The surface this antibody covers, on a Macro domain-containing protein from Bacillota, is a patchwork of helix faces and loops. One part is greasy, with methionine, proline, leucine, valine and phenylalanine side chains. Another is acidic, and a few arginines and a reachable tyrosine sit around them. A binder therefore has to offer bulk in some places and the right charge in others. Everything below, structures and binding effects alike, was computed, and nothing was measured in a lab.

Target sequence: MSNNKTQEERLDYLVEGFKADSDEYKEIQTPNSTEDKRRILRSLMNIRMPKELSSDVMKVQDEYLLERAAEKGVVNLSDIPVIRDGLSIWQGDITRLSVDVIVNAANSQMLGCFVPMHTCIDNCIHTFAGVQLRAECYRQMNELRMRL
Starting antibody, heavy-chain and light-chain variable domains: VH: DVQLQESGPSLVKPSQTLSLTCSVTGDSITSDYWSWIRKFPGNRLEYMGYVDYGGGAYYNPSLKSRISITRDTSKNQYYLDLNSVTTEDTATYYCANYSLKYWGQGTLVTVSA VL: DIVLTQSPATLSVTPGNSVSLSCRASQSVEILFHWYQQKSHESPRLLIKAATVLESGIPSRFSGSGSGTDFTLSINSVETEDFGMYFCQQRAGLPWTFGGGTKLEIK

Computed backbone of the complex, before any changes:
């Protein structure tokens, strides 16, 4: 199913999947343009409280986001000039970097930015990692709270 | 059908803690998030915060560290505590579910010496 | 905080006429926006969710339009039970905020 889908088919599937997952928004009319569909999808993802997502929707989300990342252009470490021993300077959207670790400017809740279509790094990281990142952050923060 | 009912004192003195209870019937409080909202004289509404599925909470930054929202799943109730009140906290207080579709009747709390 | 500005503050209307209420957001809230009615001594009642979707049980004379920053609630042929306060709300950013309200009163 997911391997057979085009990016446009993935977008349509996800819009309907995230609408159906939302009690508040399941009845909205899906817009016709690709750009408006992308805005609705990102908004629904951004405002979604931490909870499990069906494995079918999650699989399509991951494939969709991987191709979205490729569309933005992946920047490899070898593409960035080294200033000195292991240190480089690069200016851009860090969600494009092919690196092992990035630093997020998170708040103390660790649940990401919920503002739809927000351009802050916290929103961008959660948007392009998928809704499972927020769910995992919530689980870990709950575990820490229980130990304290 | 989900029904919510606020209870608590109608008069609180300045510097004391305002404590309210919301009793929920028709649904388990573990199946939704639950909110507190207040309406000031002059018709200004303020979202105060919520308690989540796991008993964690969100609080409006305007209330800083004065607010606490908790729950008791065995009683199917959740609670509002607002510390160090002033006359500016005089309002009608409502409990509601997360989506603000189901509301309690509201209870007027007056803060006065 | 996202500020919602409602206008007018008071709207006087003769029953049978139609009215429109405005709400403007300080930044885009997309369609994450609701309308509520509150009559004297009652709790707020959800009228319109997601800017345009009529809540179950709400008369069809109510409708909503808009997206982004500019939103309109319309009441076609106002009835006497429609008088009261109307509030807009955004659900795009915590804390969720309400507009200052529009009082709909008999002319």
């Amino acid at each position: 199913m997911s391997n057979n889908k085009t990016q446009e088919e993935r977008l349509d599937y996800l819009v309907e999947g995230f609408k159906a997952d939302s009690d508040e928004y399941k009845e909205i009319q899906t817009p016709n343009s690709t750009e408006d569909k992308r805005r609705i999808l990102r908004s629904l993802m951004n405002i979604r409280m931490p909870k499990e997502l069906s494995s079918d929707v999650m699989k399509v989300q991951d494939e969709y986001l991987l191709e979205r990342a490729a569309e933005k252009g992946v920047v490899n470490l070898s593409d960035i000039p080294v200033i000195r021993d292991g240190l480089s300077i690069w200016q851009g959207d860090i969600t494009r970097l092919s690196v092992d670790v990035i630093v997020n400017a998170a708040n103390s809740q660790m649940l990401g930015c919920f503002v739809p279509m927000h351009t802050c790094i916290d929103n961008c990281i959660h948007t392009f990692a998928g809704v499972q990142l927020r769910a995992e952050c919530y689980r870990q923060m709950n575990e820490l709270r229980m130990r304290l | 059908d989900v029904q919510l009912q606020e209870s608590g004192p109608s008069l609180v003195k300045p510097s004391q803690t305002l404590s309210l209870t919301c009793s929920v019937t028709g649904d388990s409080i573990t199946s939704d998030y639950w909110s507190w909202i207040r309406k000031f004289p002059g018709n200004r509404l303020e979202y105060m915060g919520y308690v989540d599925y796991g008993g964690g909470a969100y609080y409006n930054p305007s209330l800083k560290s004065r607010i606490s929202i908790t729950r008791d799943t065995s009683k199917n109730q959740y609670y509002l505590d607002l510390n160090s009140v002033t006359t500016e906290d005089t309002a009608t207080y409502y409990c509601a579910n997360y989506s603000l579709k189901y509301w309690g009747q509201g209870t007027l709390v007056t803060v006065s010496a | 905080d996202i500020v919602l500005t409602q206008s007018p503050a008071t709207l006087s209307v003769t029953p049978g006429n139609s009215v429109s209420l405005s709400c403007r957001a300080s930044q885009s809230v997309e369609i994450l926006f609701h309308w509520y009615q509150q009559k004297s001594h009652e709790s707020p009642r959800l009228l319109i969710k997601a800017a345009t979707v009529l809540e179950s049980g709400i008369p069809s004379r109510f409708s909503g339009s808009g997206s982004g920053t500019d939103f309109t609630l319309s009441i076609n042929s106002v009835e006497t039970e429609d008088f009261g306060m109307y509030f807009c709300q955004q659900r795009a950013g915590l804390p969720w905020t309400f507009g200052g309200g529009t009082k709909l009163e008999i002319k």

Numbering simply counts along each chain, so it won't match the usual antibody schemes.

In the starting model, heavy-chain Y33, Y50 and Y98 all leaned on target M49, while heavy-chain D52 hydrogen-bonded to target Y138. The light chain handled most of the charge: E30 paired with target R39, R91 with target E24, and K49 with target E27. Each step below changed one or more residues of the working design, and a swap was kept only if the prediction improved.

The first step combined heavy-chain Y33W/S99L with light-chain A92W. Scored as a set, the predicted verdict was a large loss, so the starting antibody stayed the working design. Before the change, Y33 touched target M49, S99 touched target E24 and light-chain A92 touched target P116. Afterwards the model could not settle on a reliable arrangement, so there were no new contacts to read. One possible factor is that S99L put a greasy side chain next to an acidic residue, but the three swaps can't be separated here.

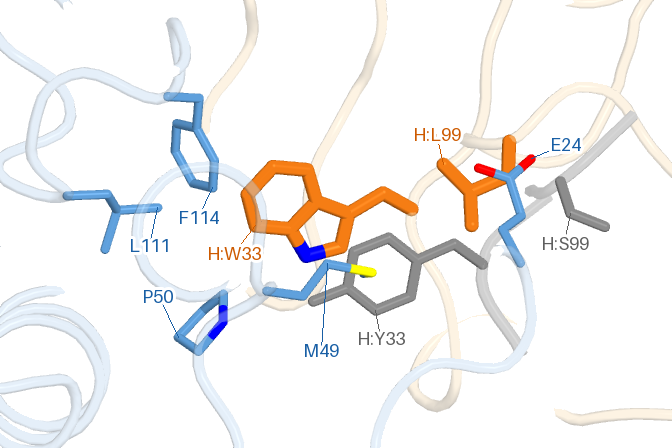
Heavy-chain Y33W and S99L near target E24, M49, P50, L111 and F114, with the old side chains gray, the new ones orange and the target's residues blue. In every panel, a dashed line is a polar contact in that particular model; a bond that most other predictions lack is treated as absent in the text.

The next step kept two of those swaps and changed the third: heavy-chain Y33W with light-chain I31W/A92W. The comment attached to this set: predicted to help binding, by a plain margin. It became the working design. Heavy-chain W33 now reached target M49, P50, L111 and F114, where Y33 had touched only M49. Light-chain W31 added target Y25 and L44 to the I28 and I40 that I31 already covered, and W92 added M117 to P116. The likely reason is that large aromatic rings cover more of a greasy surface, though the three swaps share the credit.

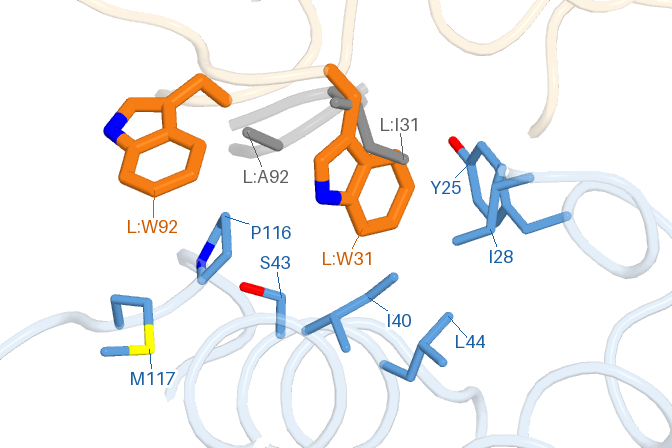
Light-chain I31W and A92W near target Y25, I28, I40, S43, L44, P116 and M117.

Then came heavy-chain D52S/Y53H with light-chain L32M/V53I. Note: the set was expected to weaken the complex with the target, plainly though not drastically, and it was dropped. In the working design D52 formed a salt bridge with target R145, and S52 only rested against target Y138. H53 gained a hydrogen bond to Y138 but gave up Y53's contacts with M49 and P50. The light-chain swaps held their contacts and even added some, M32 at target I47 and I53 at target I28. Losing the negative charge opposite R145 probably hurt, since serine has none to offer.

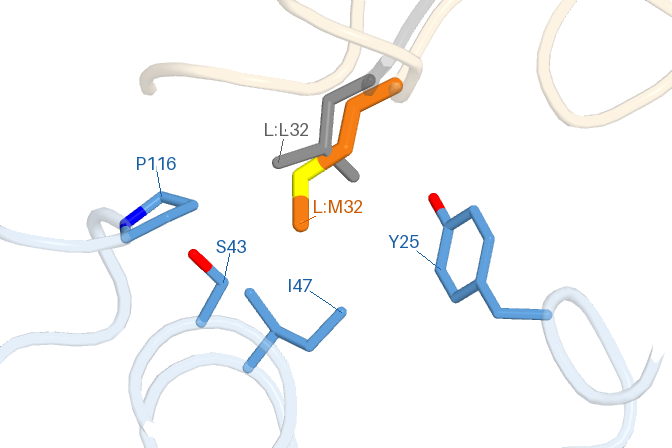
Light-chain L32M near target Y25, S43, I47 and P116.

Heavy-chain W33M/D52S was tried next, together with light-chain E30Y/K49Y. Scored together, these gave a predicted large loss, and the working design stood. W33 had been covering target M49, P50, L111 and F114, D52 was paired with target R145, E30 with target R39, and K49 lay against target E24. No trustworthy placement came out for the variant. The set removed a big aromatic and three charged side chains at once, which plausibly left too little holding the two proteins together.

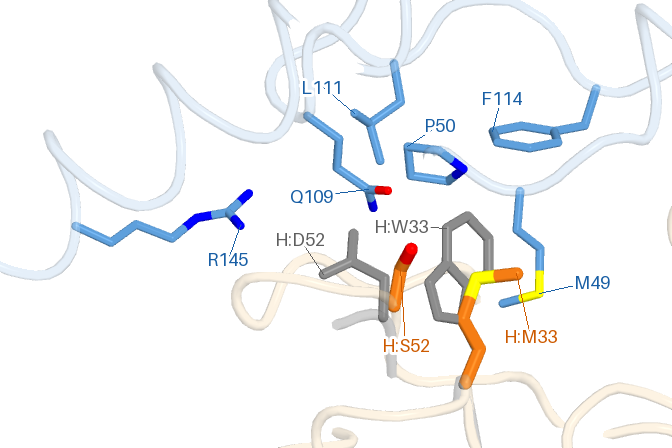
Heavy-chain W33M and D52S, laid onto the earlier design's pose, near target M49, P50, Q109, L111, F114 and R145.

Four neighbors in one heavy-chain loop changed next: G54L/G56D/A57G/Y58W. The comment here: predicted not to matter for binding. The working design was left alone. L54 now packed against target Q109, M141 and R145, replacing a hydrogen bond from G54's backbone to R145, and D56 formed a salt bridge with that same arginine. Against that, A57's backbone hydrogen bond to target Q109 disappeared, W33 let go of P50 and S99 let go of E24. The new contacts seem to have been offset by the lost ones.

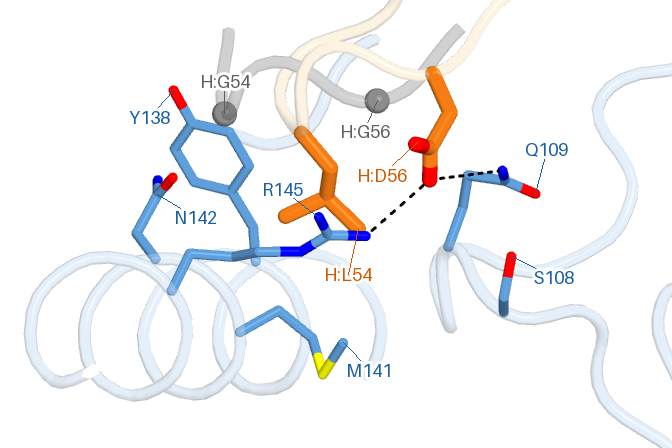
Heavy-chain G54L and G56D near target S108, Q109, Y138, M141, N142 and R145.

The following step paired heavy-chain Y53S with light-chain E30D/H34K/V53K. Note: this set was expected to strengthen the complex with the target, by a plain margin, and it became the working design. S53 swapped Y53's packing on target M49, P50 and Y138 for hydrogen bonds to Y138, from both its backbone and its side chain. On the light chain, D30 kept the salt bridge with target R39, K34 formed one with target E24, and K53 formed one with target E27. R91's own salt bridge with E24 was lost. Placing lysines beside acidic residues is a sensible explanation, but this step alone doesn't show which swap mattered.

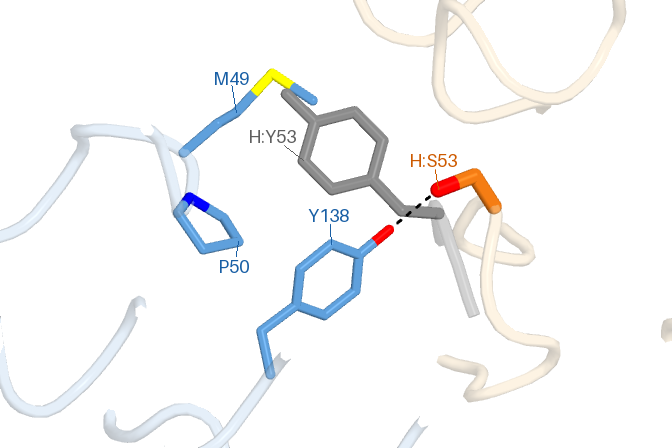
Heavy-chain Y53S near target M49, P50 and Y138.

Heavy-chain W33M then came back, this time by itself. Scored alone, its predicted verdict was a large loss, and W33 stayed. By this point W33 touched target M49, P50, L111, F114 and Y138, and hydrogen-bonded to Y138 as well. With methionine there, the model no longer gave a dependable binding arrangement. Methionine is greasy too, but it is slimmer and has no aromatic ring, which probably leaves this patch poorly covered.

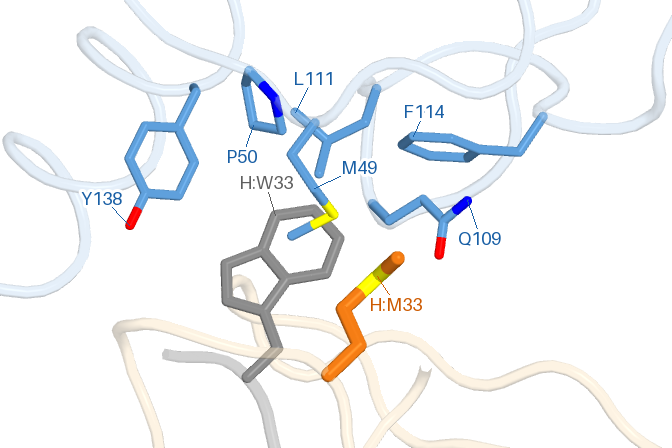
Heavy-chain W33M near target M49, P50, Q109, L111, F114 and Y138.

Next up was heavy-chain G54T/G55Y/Y98W with light-chain W31Y. The comment on this set: predicted to hurt binding badly. It was not carried forward. The two glycines had only been brushing past target residues such as R145, Y98 sat on target M49, and W31 covered target Y25, I28, L44 and I47. The variant's pose was too uncertain to interpret. Added bulk at the glycines or a smaller ring at 31 could each be to blame, and this step can't say which.

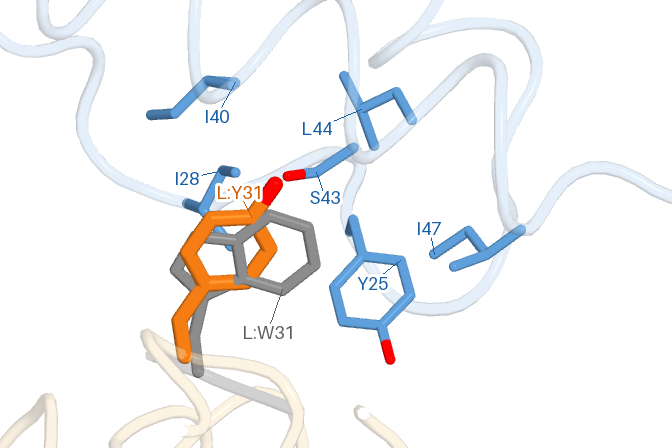
Light-chain W31Y near target Y25, I28, I40, S43, L44 and I47.

A single swap at that light-chain position followed, W31L. Note: it was expected to weaken the complex with the target severely, so W31 stayed. The tryptophan had been spread over target Y25, I28, L44 and I47, and the leucine version had no credible pose. Since leucine is also greasy, the loss suggests that the size and aromatic character of tryptophan matter here, not just its dislike of water.

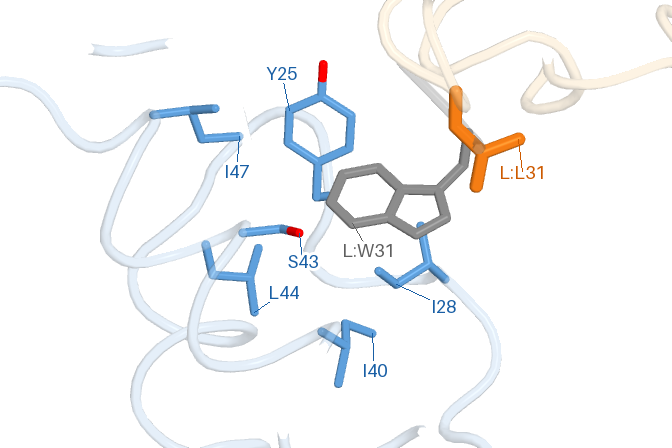
Light-chain W31L near target Y25, I28, I40, S43, L44 and I47.

Heavy-chain S53Y then undid one earlier change on its own. Scored in isolation, it drew a predicted loss of plain size, and the serine stayed. Y53 still packed on target Y138, but both of S53's hydrogen bonds to that residue were gone, and so were the contacts of heavy-chain Y50 and D52 with target Q109. A small polar side chain seems to suit this spot better than a bulky ring, at least in this version of the antibody.

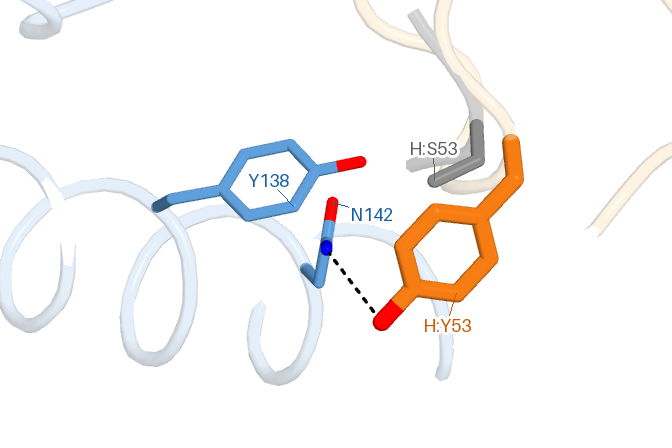
Heavy-chain S53Y near target Y138 and N142.

Heavy-chain G56S was the next single swap. The comment: predicted to hurt binding, again plainly, so the glycine was kept. On contacts alone you might expect the opposite, because G56 was only grazing target Q109 and R145, while S56 packed on Q109 and hydrogen-bonded to R145. The contacts don't explain this result.

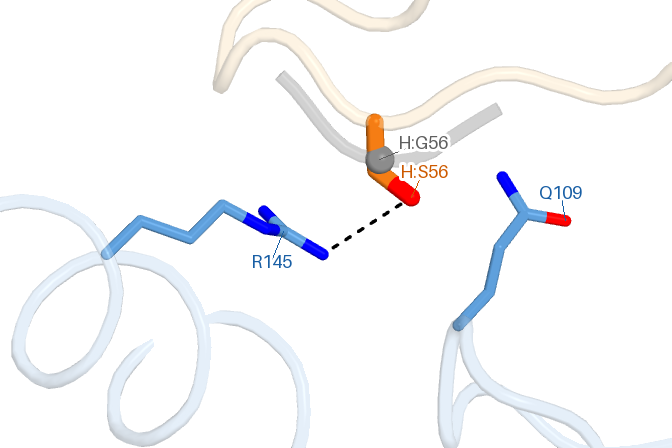
Heavy-chain G56S near target Q109 and R145.

One position earlier, heavy-chain G55E was tried. Note: it was expected to leave the complex with the target essentially unchanged, and it wasn't adopted. Glutamate could in principle pair with target R145, but E55 was only marginally in touch with it, much as G55 had been. The one gain was a backbone hydrogen bond from the neighboring G54 to target N142. An opposite charge nearby appears to be worth little if no firm contact forms.

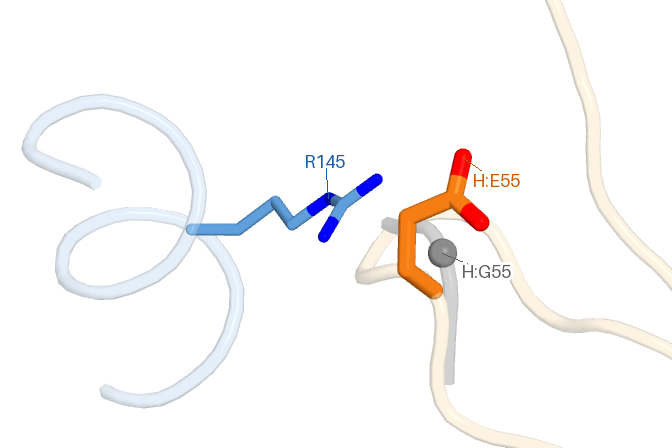
Heavy-chain G55E near target R145.

Heavy-chain D32T/G56D went in with light-chain K49R. Scored as a group, they gave a predicted large loss, and the working design was unchanged. D32 and G56 had made only marginal contact with the target, and K49 lay against target E24. The model gave no reliable position for the new side chains, so the contacts can't say which swap did the damage. K49R at least kept the positive charge, so lost charge at 49 is not an obvious culprit.

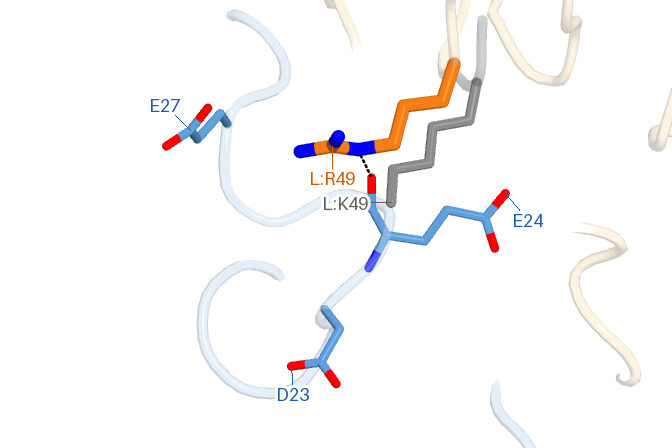
Light-chain K49R near target D23, E24 and E27.

Light-chain P95A was tested alone. The comment: predicted to help binding by a large margin. It joined the working design. Neither P95 nor A95 held any steady contact with the target. The visible changes were nearby, where light-chain R91 now packed on target I47 and L94 on target V115. Those two contacts may contribute, but they hardly account for a gain of this size.

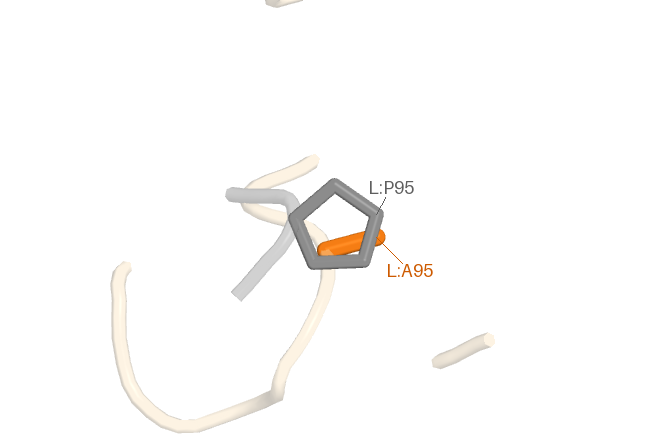
Light-chain P95A, with no target residue close enough to be drawn.

After that came heavy-chain A57W with light-chain K53R/W92L. Note: the combination was expected to weaken the complex with the target severely, and it was rejected. W57 did pick up packing and a backbone hydrogen bond at target Q109, and R53 made a salt bridge with target E27 while keeping its hydrogen bond to the backbone of D23. However, L92 lost W92's contact with target M117, and heavy-chain Y50 and D52 both lost their contacts with Q109. Crowding from the bulky W57 is one possible cause, but the swaps weren't separated.

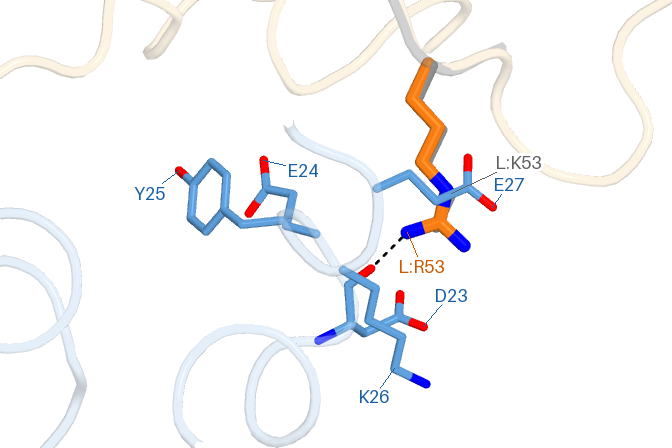
Light-chain K53R near target D23, E24, Y25, K26 and E27.

Light-chain R91T was a single swap. Scored by itself, it drew a predicted large loss, so R91 stayed. R91 had been packing on target I47, and T91 made no lasting contact with the target. W92 also lost M117. Light-chain K49 and K53 picked up new contacts with target D23 and E24, which evidently didn't compensate. Threonine is probably too short to replace the arginine here.

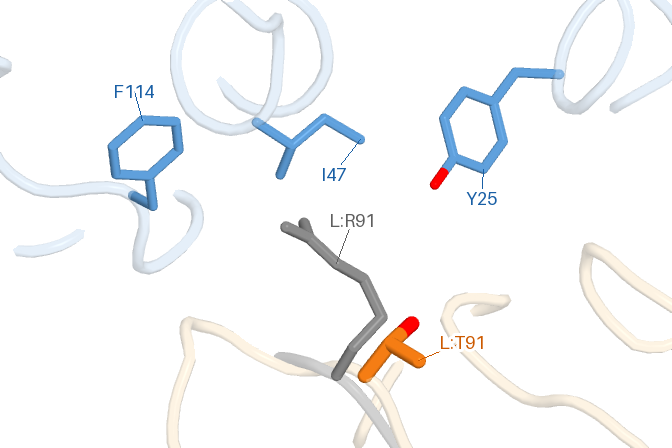
Light-chain R91T near target Y25, I47 and F114.

The last step was light-chain K49H. The comment: predicted not to matter for binding, so K49 remained. Lysine had rested against target E24, and H49 did the same while adding a hydrogen bond to that residue's backbone. With the contact at E24 preserved, a neutral result is unsurprising.

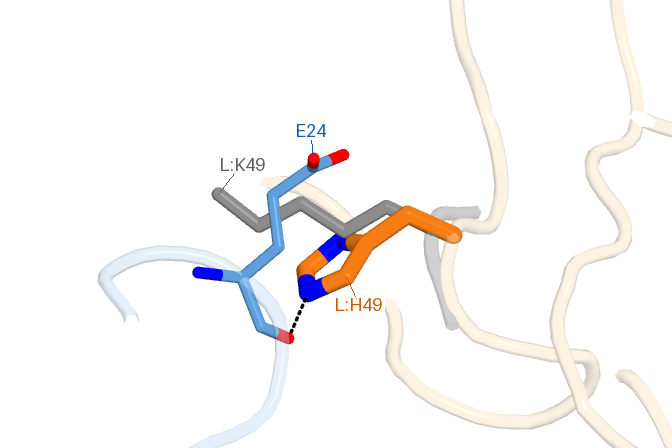
Light-chain K49H near target E24.

The best design overall was therefore the one that emerged from the P95A step, predicted to bind far better than the starting antibody. It carries heavy-chain Y33W/Y53S and light-chain E30D/I31W/H34K/V53K/A92W/P95A.

Final antibody, heavy-chain and light-chain variable domains: VH: DVQLQESGPSLVKPSQTLSLTCSVTGDSITSDWWSWIRKFPGNRLEYMGYVDSGGGAYYNPSLKSRISITRDTSKNQYYLDLNSVTTEDTATYYCANYSLKYWGQGTLVTVSA VL: DIVLTQSPATLSVTPGNSVSLSCRASQSVDWLFKWYQQKSHESPRLLIKAATKLESGIPSRFSGSGSGTDFTLSINSVETEDFGMYFCQQRWGLAWTFGGGTKLEIK

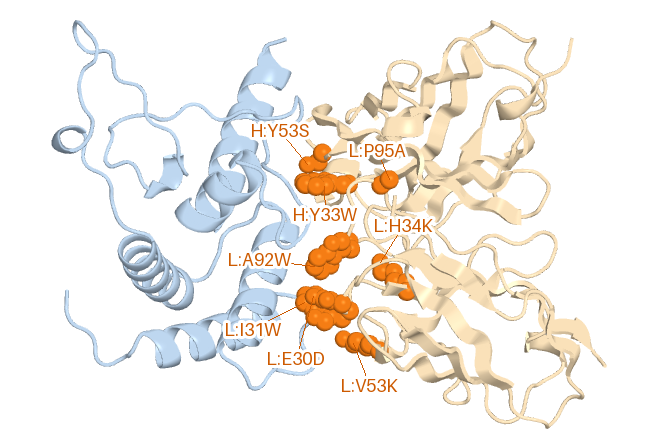
The whole final complex, with the target pale blue, the binder pale orange, and the side chains that differ from the start shown as orange spheres.

So what does this target want from a binder? The predictions favor large aromatics at two anchor points. Heavy-chain 33 wants tryptophan over target M49, P50, L111, F114 and Y138, and light-chain 31 wants it over target Y25, I28, I40 and L44. Slimmer greasy replacements, methionine and leucine respectively, were each predicted to be very costly on their own. Tryptophan at light-chain 92, against target P116 and M117, looks useful too, but it was only ever changed alongside other residues.

Heavy-chain 53 favors a small polar serine that can hydrogen-bond to target Y138, and going back to tyrosine was predicted to hurt. Light-chain 91 favors arginine over the shorter threonine. Heavy-chain 52 probably wants to stay aspartate, since both sets containing D52S lost, though never with that swap alone.

For charge, the predictions favor lysines at light-chain 34 and 53, facing target D23, E24 and E27, and an acid at light-chain 30, facing target R39. Those swaps arrived together, so their separate worth is unknown. Light-chain 49 looks more forgiving, as histidine did about as well as lysine. Alanine at light-chain 95 was strongly favored without touching the target at all.

As for what to avoid, don't trim the two anchor tryptophans, and don't assume an extra contact means better binding. G56S gained contacts and was still predicted to lose, while G55E placed a charge near an arginine for no predicted benefit.